# Designing an antibody Fv against an ACT domain-containing protein

The target is an ACT domain-containing protein from Candidatus Thermoplasmatota.

Target sequence: METYIDVFLNVDGEKASIIFNKLSEMGLKYHIGKYDFIFDWKRIVSIKEELTFIDKIQEKLKGTGVILKFTTIR

Starting Fv, numbered sequentially along each chain: VH: EVQLVESGGGLVQPGGSLRLSCAASGFTIRGTYIHWVRQAPGKGLEWVAYILVPFEVVSYADSVKGRFTISADTSKNTAYLQMNSLRAEDTAVYYCARQPLTTPDNRLYWGQGTLVTVSS VL: DIQMTQSPSSLSASVGDRVTITCRASQSINNDLAWYQQKPGKAPKLLIYSATSLESGVPSRFSGSRSGTDFTLTISSLQPEDFATYYCQQLYTSPSTFGQGTKVEIK

Here is the predicted structure of the unmutated complex.
Amino acid sequence: METYIDVFLNVDGEKASIIFNKLSEMGLKYHIGKYDFIFDWKRIVSIKEELTFIDKIQEKLKGTGVILKFTTIR
Amino acid sequence: EVQLVESGGGLVQPGGSLRLSCAASGFTIRGTYIHWVRQAPGKGLEWVAYILVPFEVVSYADSVKGRFTISADTSKNTAYLQMNSLRAEDTAVYYCARQPLTTPDNRLYWGQGTLVTVSS
Amino acid sequence: DIQMTQSPSSLSASVGDRVTITCRASQSINNDLAWYQQKPGKAPKLLIYSATSLESGVPSRFSGSRSGTDFTLTISSLQPEDFATYYCQQLYTSPSTFGQGTKVEIK
């Protein structure tokens, strides 16, 4: 089960390099292609587990002005 | 050398509490699942809980849900199991184990365990 | 929950025997199955991961196979150090479940 992340930058927000570094520090792998980051859960997880993951990413990026799109494929 | 060392086990009365520690060395717990698995004397292995570090995504076995809390402190490279409202059936050797996320496959690497005895 | 049904619960064998232990999953777990060896007073030791892959440092007399939801651990020629209890584990979903174990004893 994998979760894909697209990063939508705000020109008045935090720098792209800082946002991408923060996501990489959490263990997210940068991906050149259709999505910006990929996370492999290595298992089937619940919606609650997925929402907890998203909440922690939002906490890490608080105040940056970035918008994220999450896509989960089973 | 990659190691997990459990500590905090001991004798406790029913209804009591204990906190187990799982100290990691030779790798960072960031970007891993850390599991707790227990084994009652003369019995098989029972999965207890995991935490996905650093996202604090947790899962518990039904037998411990509401009584046990798994956590991690990345600055100390240590995971914890807070055990409350202990019962006699919680008596076991408690192992921590790591599940790396860096390989395409799933496997666990184990510590040596700590004994918890719940007895009047 | 996914149940892992392990058989036999115990067996007696002689050095040099071929030993076969099976686990059946109650539903598909793909290849997310591991085999462990445990000796008295010791932590489980990984033998096989991803159903068929041999862990580094594990003797080649150990092998794993899969047919659908049926998984097999084979010891081709039992050695004195192989008398232990063996467990399978599924890592596909929570709760992560173990087989009941197979105790391999000297005949």

All structures and binding changes described here are computational predictions, unconfirmed by measurement.

## The hydrophobic patch and target Arg43

Round 1 makes the substitution VH Phe55→Asp. The phenylalanine, in CDR-H2, rests against target Met26, Leu28, Phe53, Lys56 and Ile57. The predictions count this as a large loss for binding, and the starting design stays. The variant has no reliable modelled pose, probably because a small, charged carboxylate cannot replace an aromatic ring on a mostly hydrophobic patch.

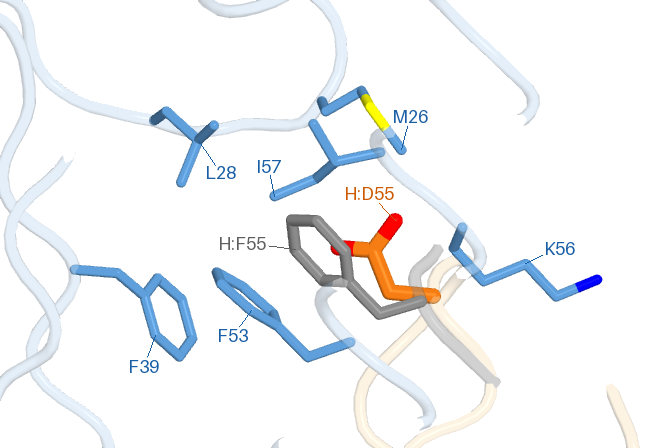
VH Phe55→Asp overlaid on the earlier pose near target Met26, Leu28, Phe53 and Ile57, with the old side chain gray, the new one orange and target residues blue. In every panel, a dashed line is a polar contact in that particular model; only those that persist from model to model count as bonds in the text.

Round 2 tests VH Gln99→Glu in CDR-H3, where the glutamine hydrogen-bonds to target Arg43. In silico, affinity improves, and the variant becomes the best design so far. The hydrogen bond is now a salt bridge. Glutamate has nearly the shape of glutamine, so it likely adds charge attraction without disturbing the fit.

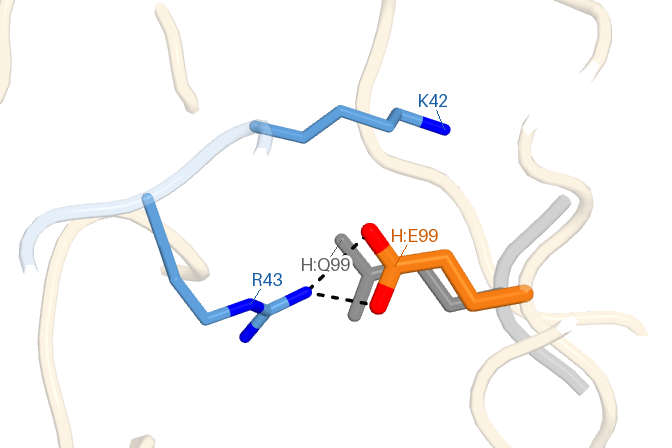
VH Gln99→Glu with target Lys42 and Arg43.

## Around target Trp41

Round 3 combines VH Val57→Ile + Val58→Lys + Glu99→Gln. Val57 nestles among target Trp41, Glu49, Thr52 and Phe53, Val58 grazes target Glu49, and Glu99 pairs with target Arg43. The modelled interface is much less stable, and the variant is dropped. Ile57 keeps the same neighbours, Lys58 finds no lasting partner, and Gln99 only brushes target Lys42. Losing the salt bridge probably contributes, though the other substitutions may too.

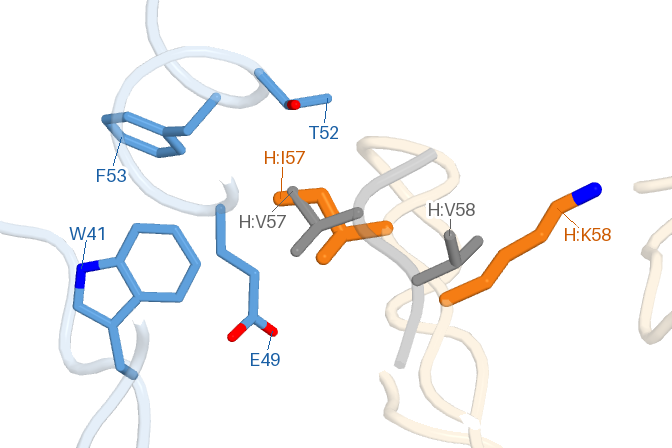
VH Val57→Ile + Val58→Lys with target Trp41, Glu49, Thr52 and Phe53.

Round 4 tries VH Tyr33→Trp + Val57→Leu + Glu99→Phe. Tyr33, in CDR-H1, hydrogen-bonds to the backbone of target Trp41 and lies against target Arg43, while Val57 and Glu99 hold the contacts just described. Predicted binding suffers heavily, so none is kept. No dependable pose emerges. Enlarging all three side chains while removing a charge pair may be too disruptive, but no single culprit can be named.

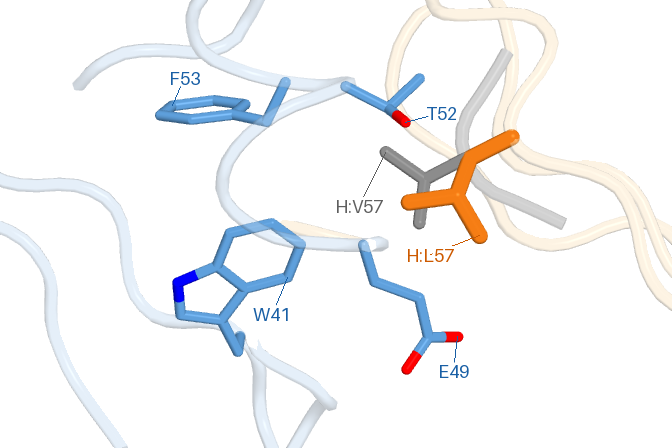
VH Val57→Leu with target Trp41, Glu49, Thr52 and Phe53.

Round 5 isolates VH Val57→Ile, at the site lined by target Trp41, Glu49, Thr52 and Phe53. Computed affinity declines relative to the best design so far, and valine stays. Isoleucine touches the same residues, but nearby VH Phe55 trades target Leu28 for Phe39, as it also does in round 3. The extra carbon may crowd a site that valine already fills.

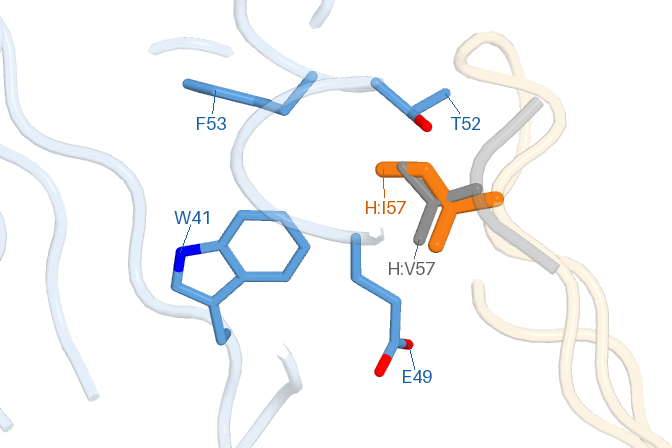
VH Val57→Ile with target Trp41, Glu49, Thr52 and Phe53.

Round 6 makes VH Tyr33→Met, replacing the residue that bonds to the target Trp41 backbone and leans on target Arg43. The interface is predicted to be far less stable, and tyrosine is retained. Methionine still meets Arg43 but has no hydroxyl, and the hydrogen bond disappears. Hydrophobic contact alone appears insufficient here.

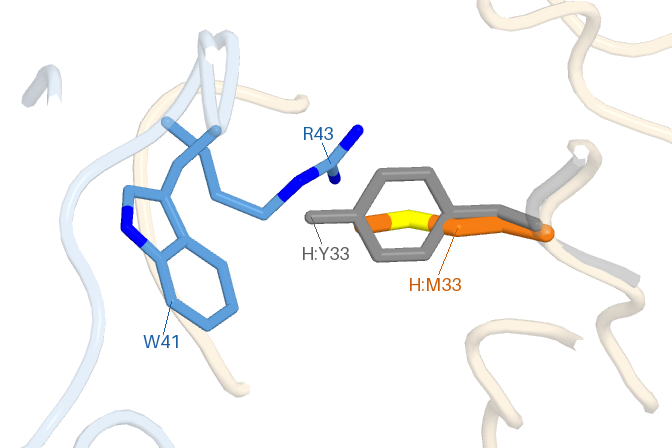
VH Tyr33→Met with target Trp41 and Arg43.

## The hydrophobic patch and the target loop from Trp41 to Ile44

Round 7 pairs VH Phe55→Tyr + VL Tyr92→Lys. Phe55 here contacts target Met26, Leu28, Phe53 and Ile57. Tyr92, in CDR-L3, lies against target Ile44 and shares a backbone-to-backbone hydrogen bond with it. The pair makes little difference to predicted binding and is not adopted. Tyr55 loses Leu28 but touches target Lys56 and bonds to the Met26 backbone, while Lys92 preserves both Ile44 interactions. Keeping the ring at one site and the backbone bond at the other may suffice, although opposing effects could also cancel.

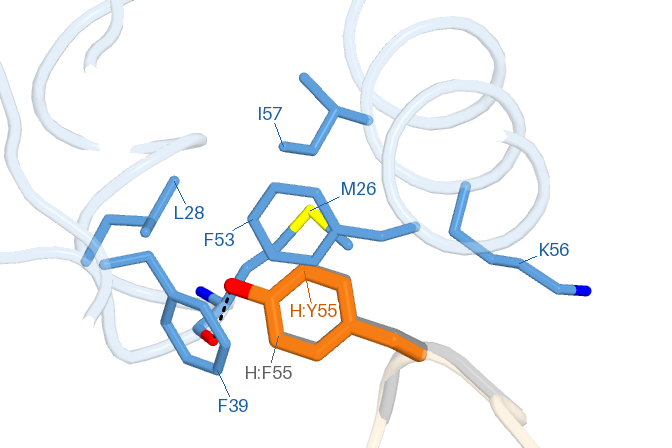
VH Phe55→Tyr with target Met26, Leu28, Phe53, Lys56 and Ile57.

Round 8 tests VL Thr93→Val, where threonine only skims target Ile44. In silico, affinity is on par with the best design so far, which stands. Valine makes fuller contact with Ile44, as suits a nonpolar side chain, but this evidently adds little.

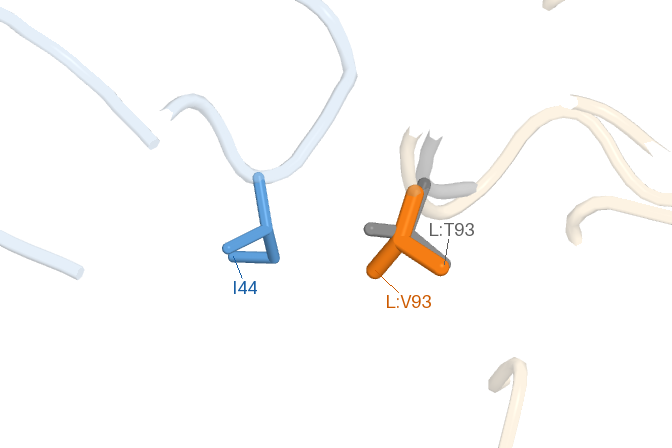
VL Thr93→Val with target Ile44.

Round 9 makes VH Tyr33→Arg, again replacing the partner of the target Trp41 backbone and Arg43. The modelled interface is less stable, so tyrosine stays. Arginine keeps the hydrogen bond and the packing, but brings a positive charge close to Arg43. Repulsion is the likely cost, and the surviving bond may explain why it fares less badly than methionine.

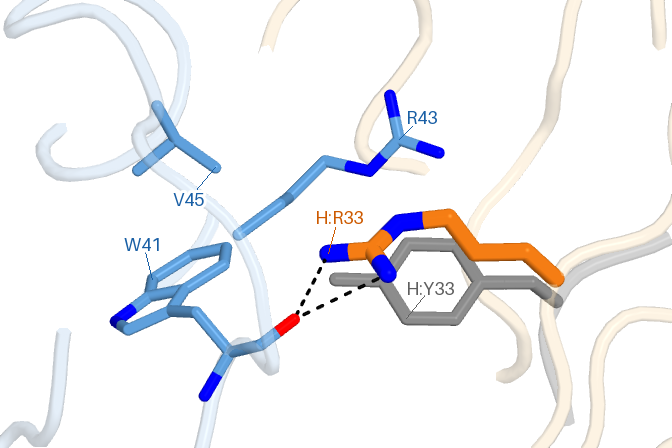
VH Tyr33→Arg with target Trp41, Arg43 and Val45.

Round 10 combines VH Glu99→Tyr + VH Leu101→Phe + VL Tyr92→Leu. The original residues engage target Arg43, Phe39 and Lys42, and Ile44, respectively. The result is a large predicted loss for binding, and the set is discarded. The pose shifts: Tyr99 has no stable contact, Phe101 hardly reaches Lys42, and VH Asn106 lets go of Lys42, although Leu92 still holds Ile44. The lost salt bridge and the bulky rings in CDR-H3 are both plausible causes.

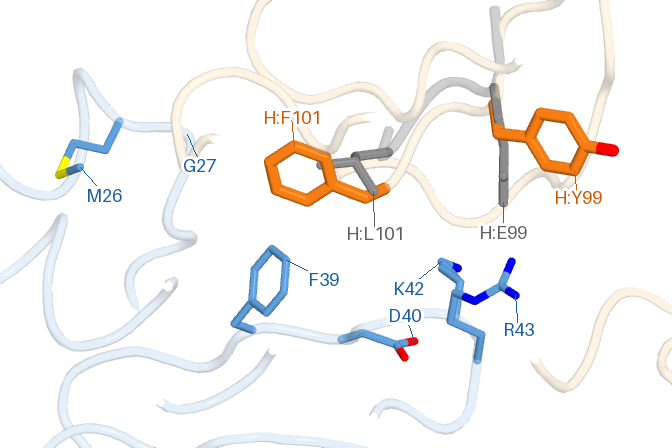
VH Leu101→Phe + Glu99→Tyr with target Phe39, Asp40, Lys42 and Arg43.

## CDR-H2 and its neighbouring loops

Round 11 tests VH Pro54→Ala + Asp105→Pro. Pro54 sits against target Met26, and the backbone of Asp105 hydrogen-bonds to target Lys42. Computed affinity improves, making this the best design so far. Both new residues touch the target only lightly. VH Phe55 gains target Phe39, while VH Leu101, Thr103 and Asn106 each lose an interaction with Lys42. These contacts do not explain the gain. Exchanging prolines may alter the loops' preferred shapes, but neither substitution can be credited alone.

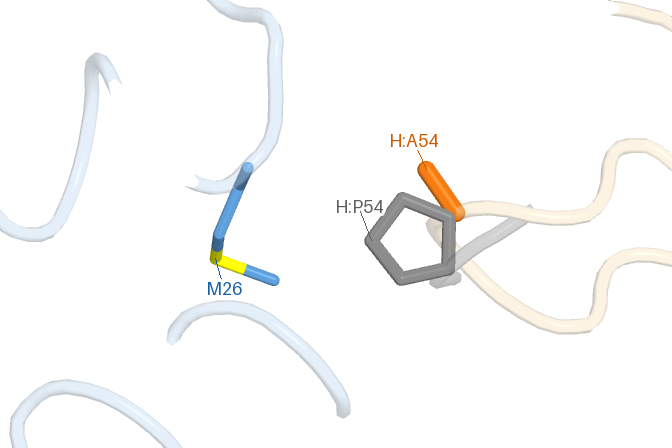
VH Pro54→Ala with target Met26.

Round 12 tries VH Phe55→Ala + VL Tyr92→Phe + VL Ser94→Pro. Phe55 now spans target Met26, Leu28, Phe39, Phe53, Lys56 and Ile57, Tyr92 holds target Ile44, and Ser94 grazes it. The predicted interface is much less stable, and the variant is set aside. Ala55 reaches only Phe53, whereas Phe92 keeps its Ile44 interactions and Pro94 makes only glancing contacts. Emptying the hydrophobic patch is the likeliest cause, consistent with round 1, though it is not isolated here.

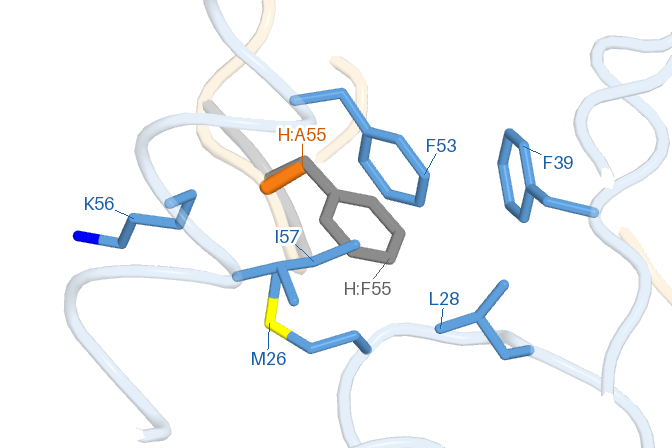
VH Phe55→Ala with target Met26, Leu28, Phe39, Phe53, Lys56 and Ile57.

Round 13 makes VH Tyr50→Met. This CDR-H2 tyrosine lies along target Arg43 and hydrogen-bonds to target Glu49. Predicted binding weakens, and tyrosine remains. Methionine keeps the Arg43 contact but cannot replace the hydroxyl's bond to Glu49. A new bond from VL Thr93 to the target Ile44 backbone apparently does not compensate.

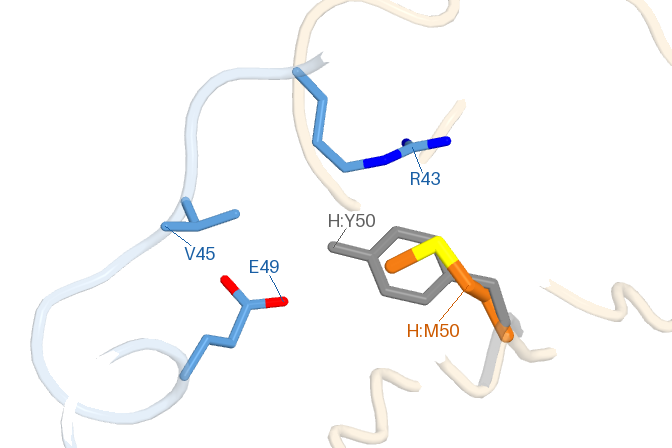
VH Tyr50→Met with target Arg43, Val45 and Glu49.

Round 14 combines VH Leu52→Met + VH Thr103→Ser + VL Tyr92→Leu. Leu52 contacts target Phe39 and Trp41, Thr103 hydrogen-bonds to target Lys42, and Tyr92 holds target Ile44. In silico, affinity falls far below the best design so far, and nothing is carried forward. Met52 and Leu92 keep their partners, while Ser103 loses the hydrogen bond. That loss and methionine's greater flexibility may matter, but the contacts do not fully account for so large a drop.

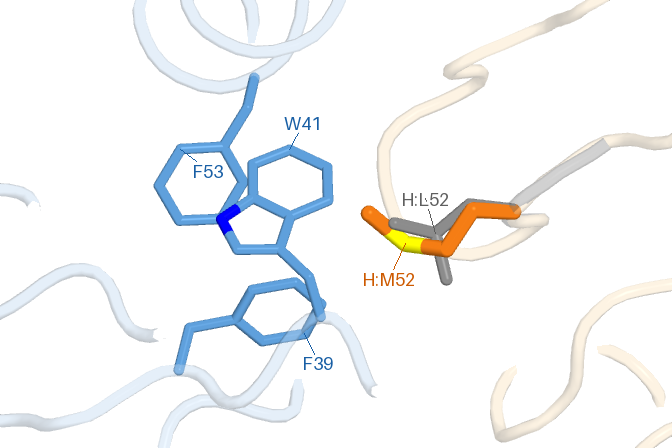
VH Leu52→Met with target Phe39, Trp41 and Phe53.

## Around target Lys42 and the interface rim

Round 15 tests VH Thr102→Leu, at a position in faint contact with target Lys42. The modelled interface is less stable, and the substitution is not kept. Leucine merely brushes target Lys29 and Lys42, although VH Pro105 now rests on Lys42. A hydrophobic side chain may be poorly placed beside these charged residues.

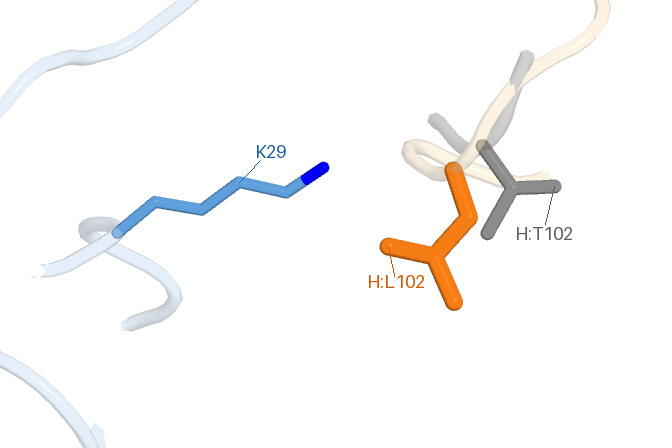
VH Thr102→Leu with target Lys29.

Round 16 combines VH Arg30→Ser + VH Thr102→Asp + VL Pro95→Gln. Arg30 by now only grazes target Glu25, Thr102 skims target Lys42, and Pro95 has no regular partner. The set is a predicted gain for binding and becomes the best design so far. None of the new side chains makes a persistent contact. Instead, VL Ser94 gains hydrogen bonds to the target Ile44 backbone and to Glu49, and the VH Thr103 backbone bonds to Lys42. Removing the proline may free its neighbour Ser94, and aspartate may suit the nearby lysines, but their contributions cannot be separated.

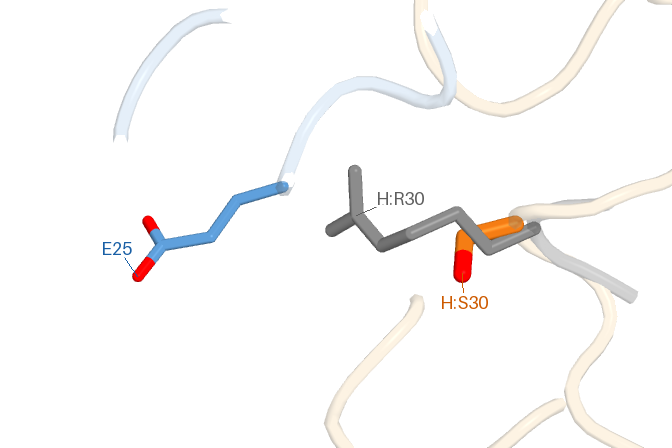
VH Arg30→Ser with target Glu25.

Round 17 makes VH Leu101→Met, where the leucine's backbone hydrogen-bonds to target Lys42. Computed affinity is about level with the best design so far, so leucine stays. Methionine keeps that bond and adds packing against target Phe39 and Lys42. The backbone interaction may matter more than the choice between these side chains.

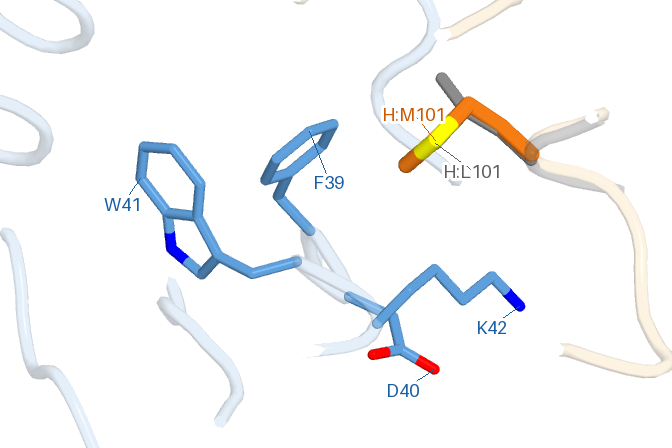
VH Leu101→Met with target Phe39, Asp40, Trp41 and Lys42.

## What the target wants from a binder

The best design overall comes from round 16. It carries VH Arg30→Ser + Pro54→Ala + Gln99→Glu + Thr102→Asp + Asp105→Pro, together with VL Pro95→Gln. Its interface is modelled with confidence, and it is predicted to bind far better than the starting Fv.

Final sequence: VH: EVQLVESGGGLVQPGGSLRLSCAASGFTISGTYIHWVRQAPGKGLEWVAYILVAFEVVSYADSVKGRFTISADTSKNTAYLQMNSLRAEDTAVYYCAREPLDTPPNRLYWGQGTLVTVSS VL: DIQMTQSPSSLSASVGDRVTITCRASQSINNDLAWYQQKPGKAPKLLIYSATSLESGVPSRFSGSRSGTDFTLTISSLQPEDFATYYCQQLYTSQSTFGQGTKVEIK

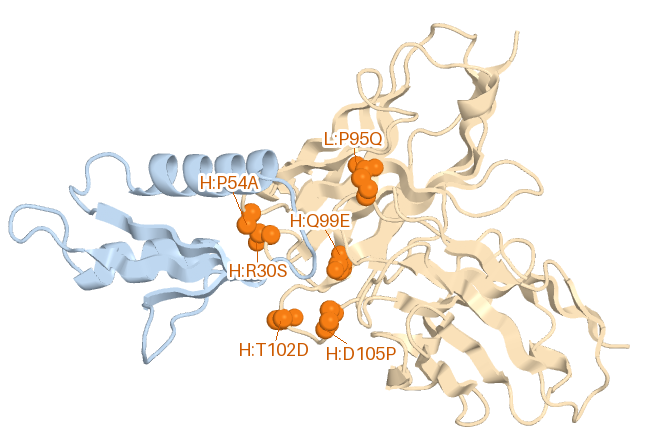
The whole final complex, with the target pale blue, the binder pale orange and side chains that differ from the start as orange spheres.

The predictions favor an aromatic ring at VH 55 on the target's hydrophobic patch around Met26 and Phe53, with a compact valine at VH 57 beside it. VH Leu52 against target Phe39 and Trp41, and the salt bridge from VH Glu56 to target Lys56, complete this region, though neither is tested alone.

Around target Arg43, they favor glutamate at VH 99 and tyrosines at VH 33 and VH 50, which combine packing with hydrogen bonds to the target Trp41 backbone and Glu49, respectively. Target Lys42 and Ile44 are held largely through the backbones of VH 101 and 103 and of VL 92 and 94, and extra hydrophobic contact in this region brings no predicted benefit.

The predictions argue against a small or negatively charged residue at VH 55, added bulk at VH 57, methionine in place of either VH tyrosine, a positive charge beside target Arg43, and leucine at VH 102 near the target's lysines.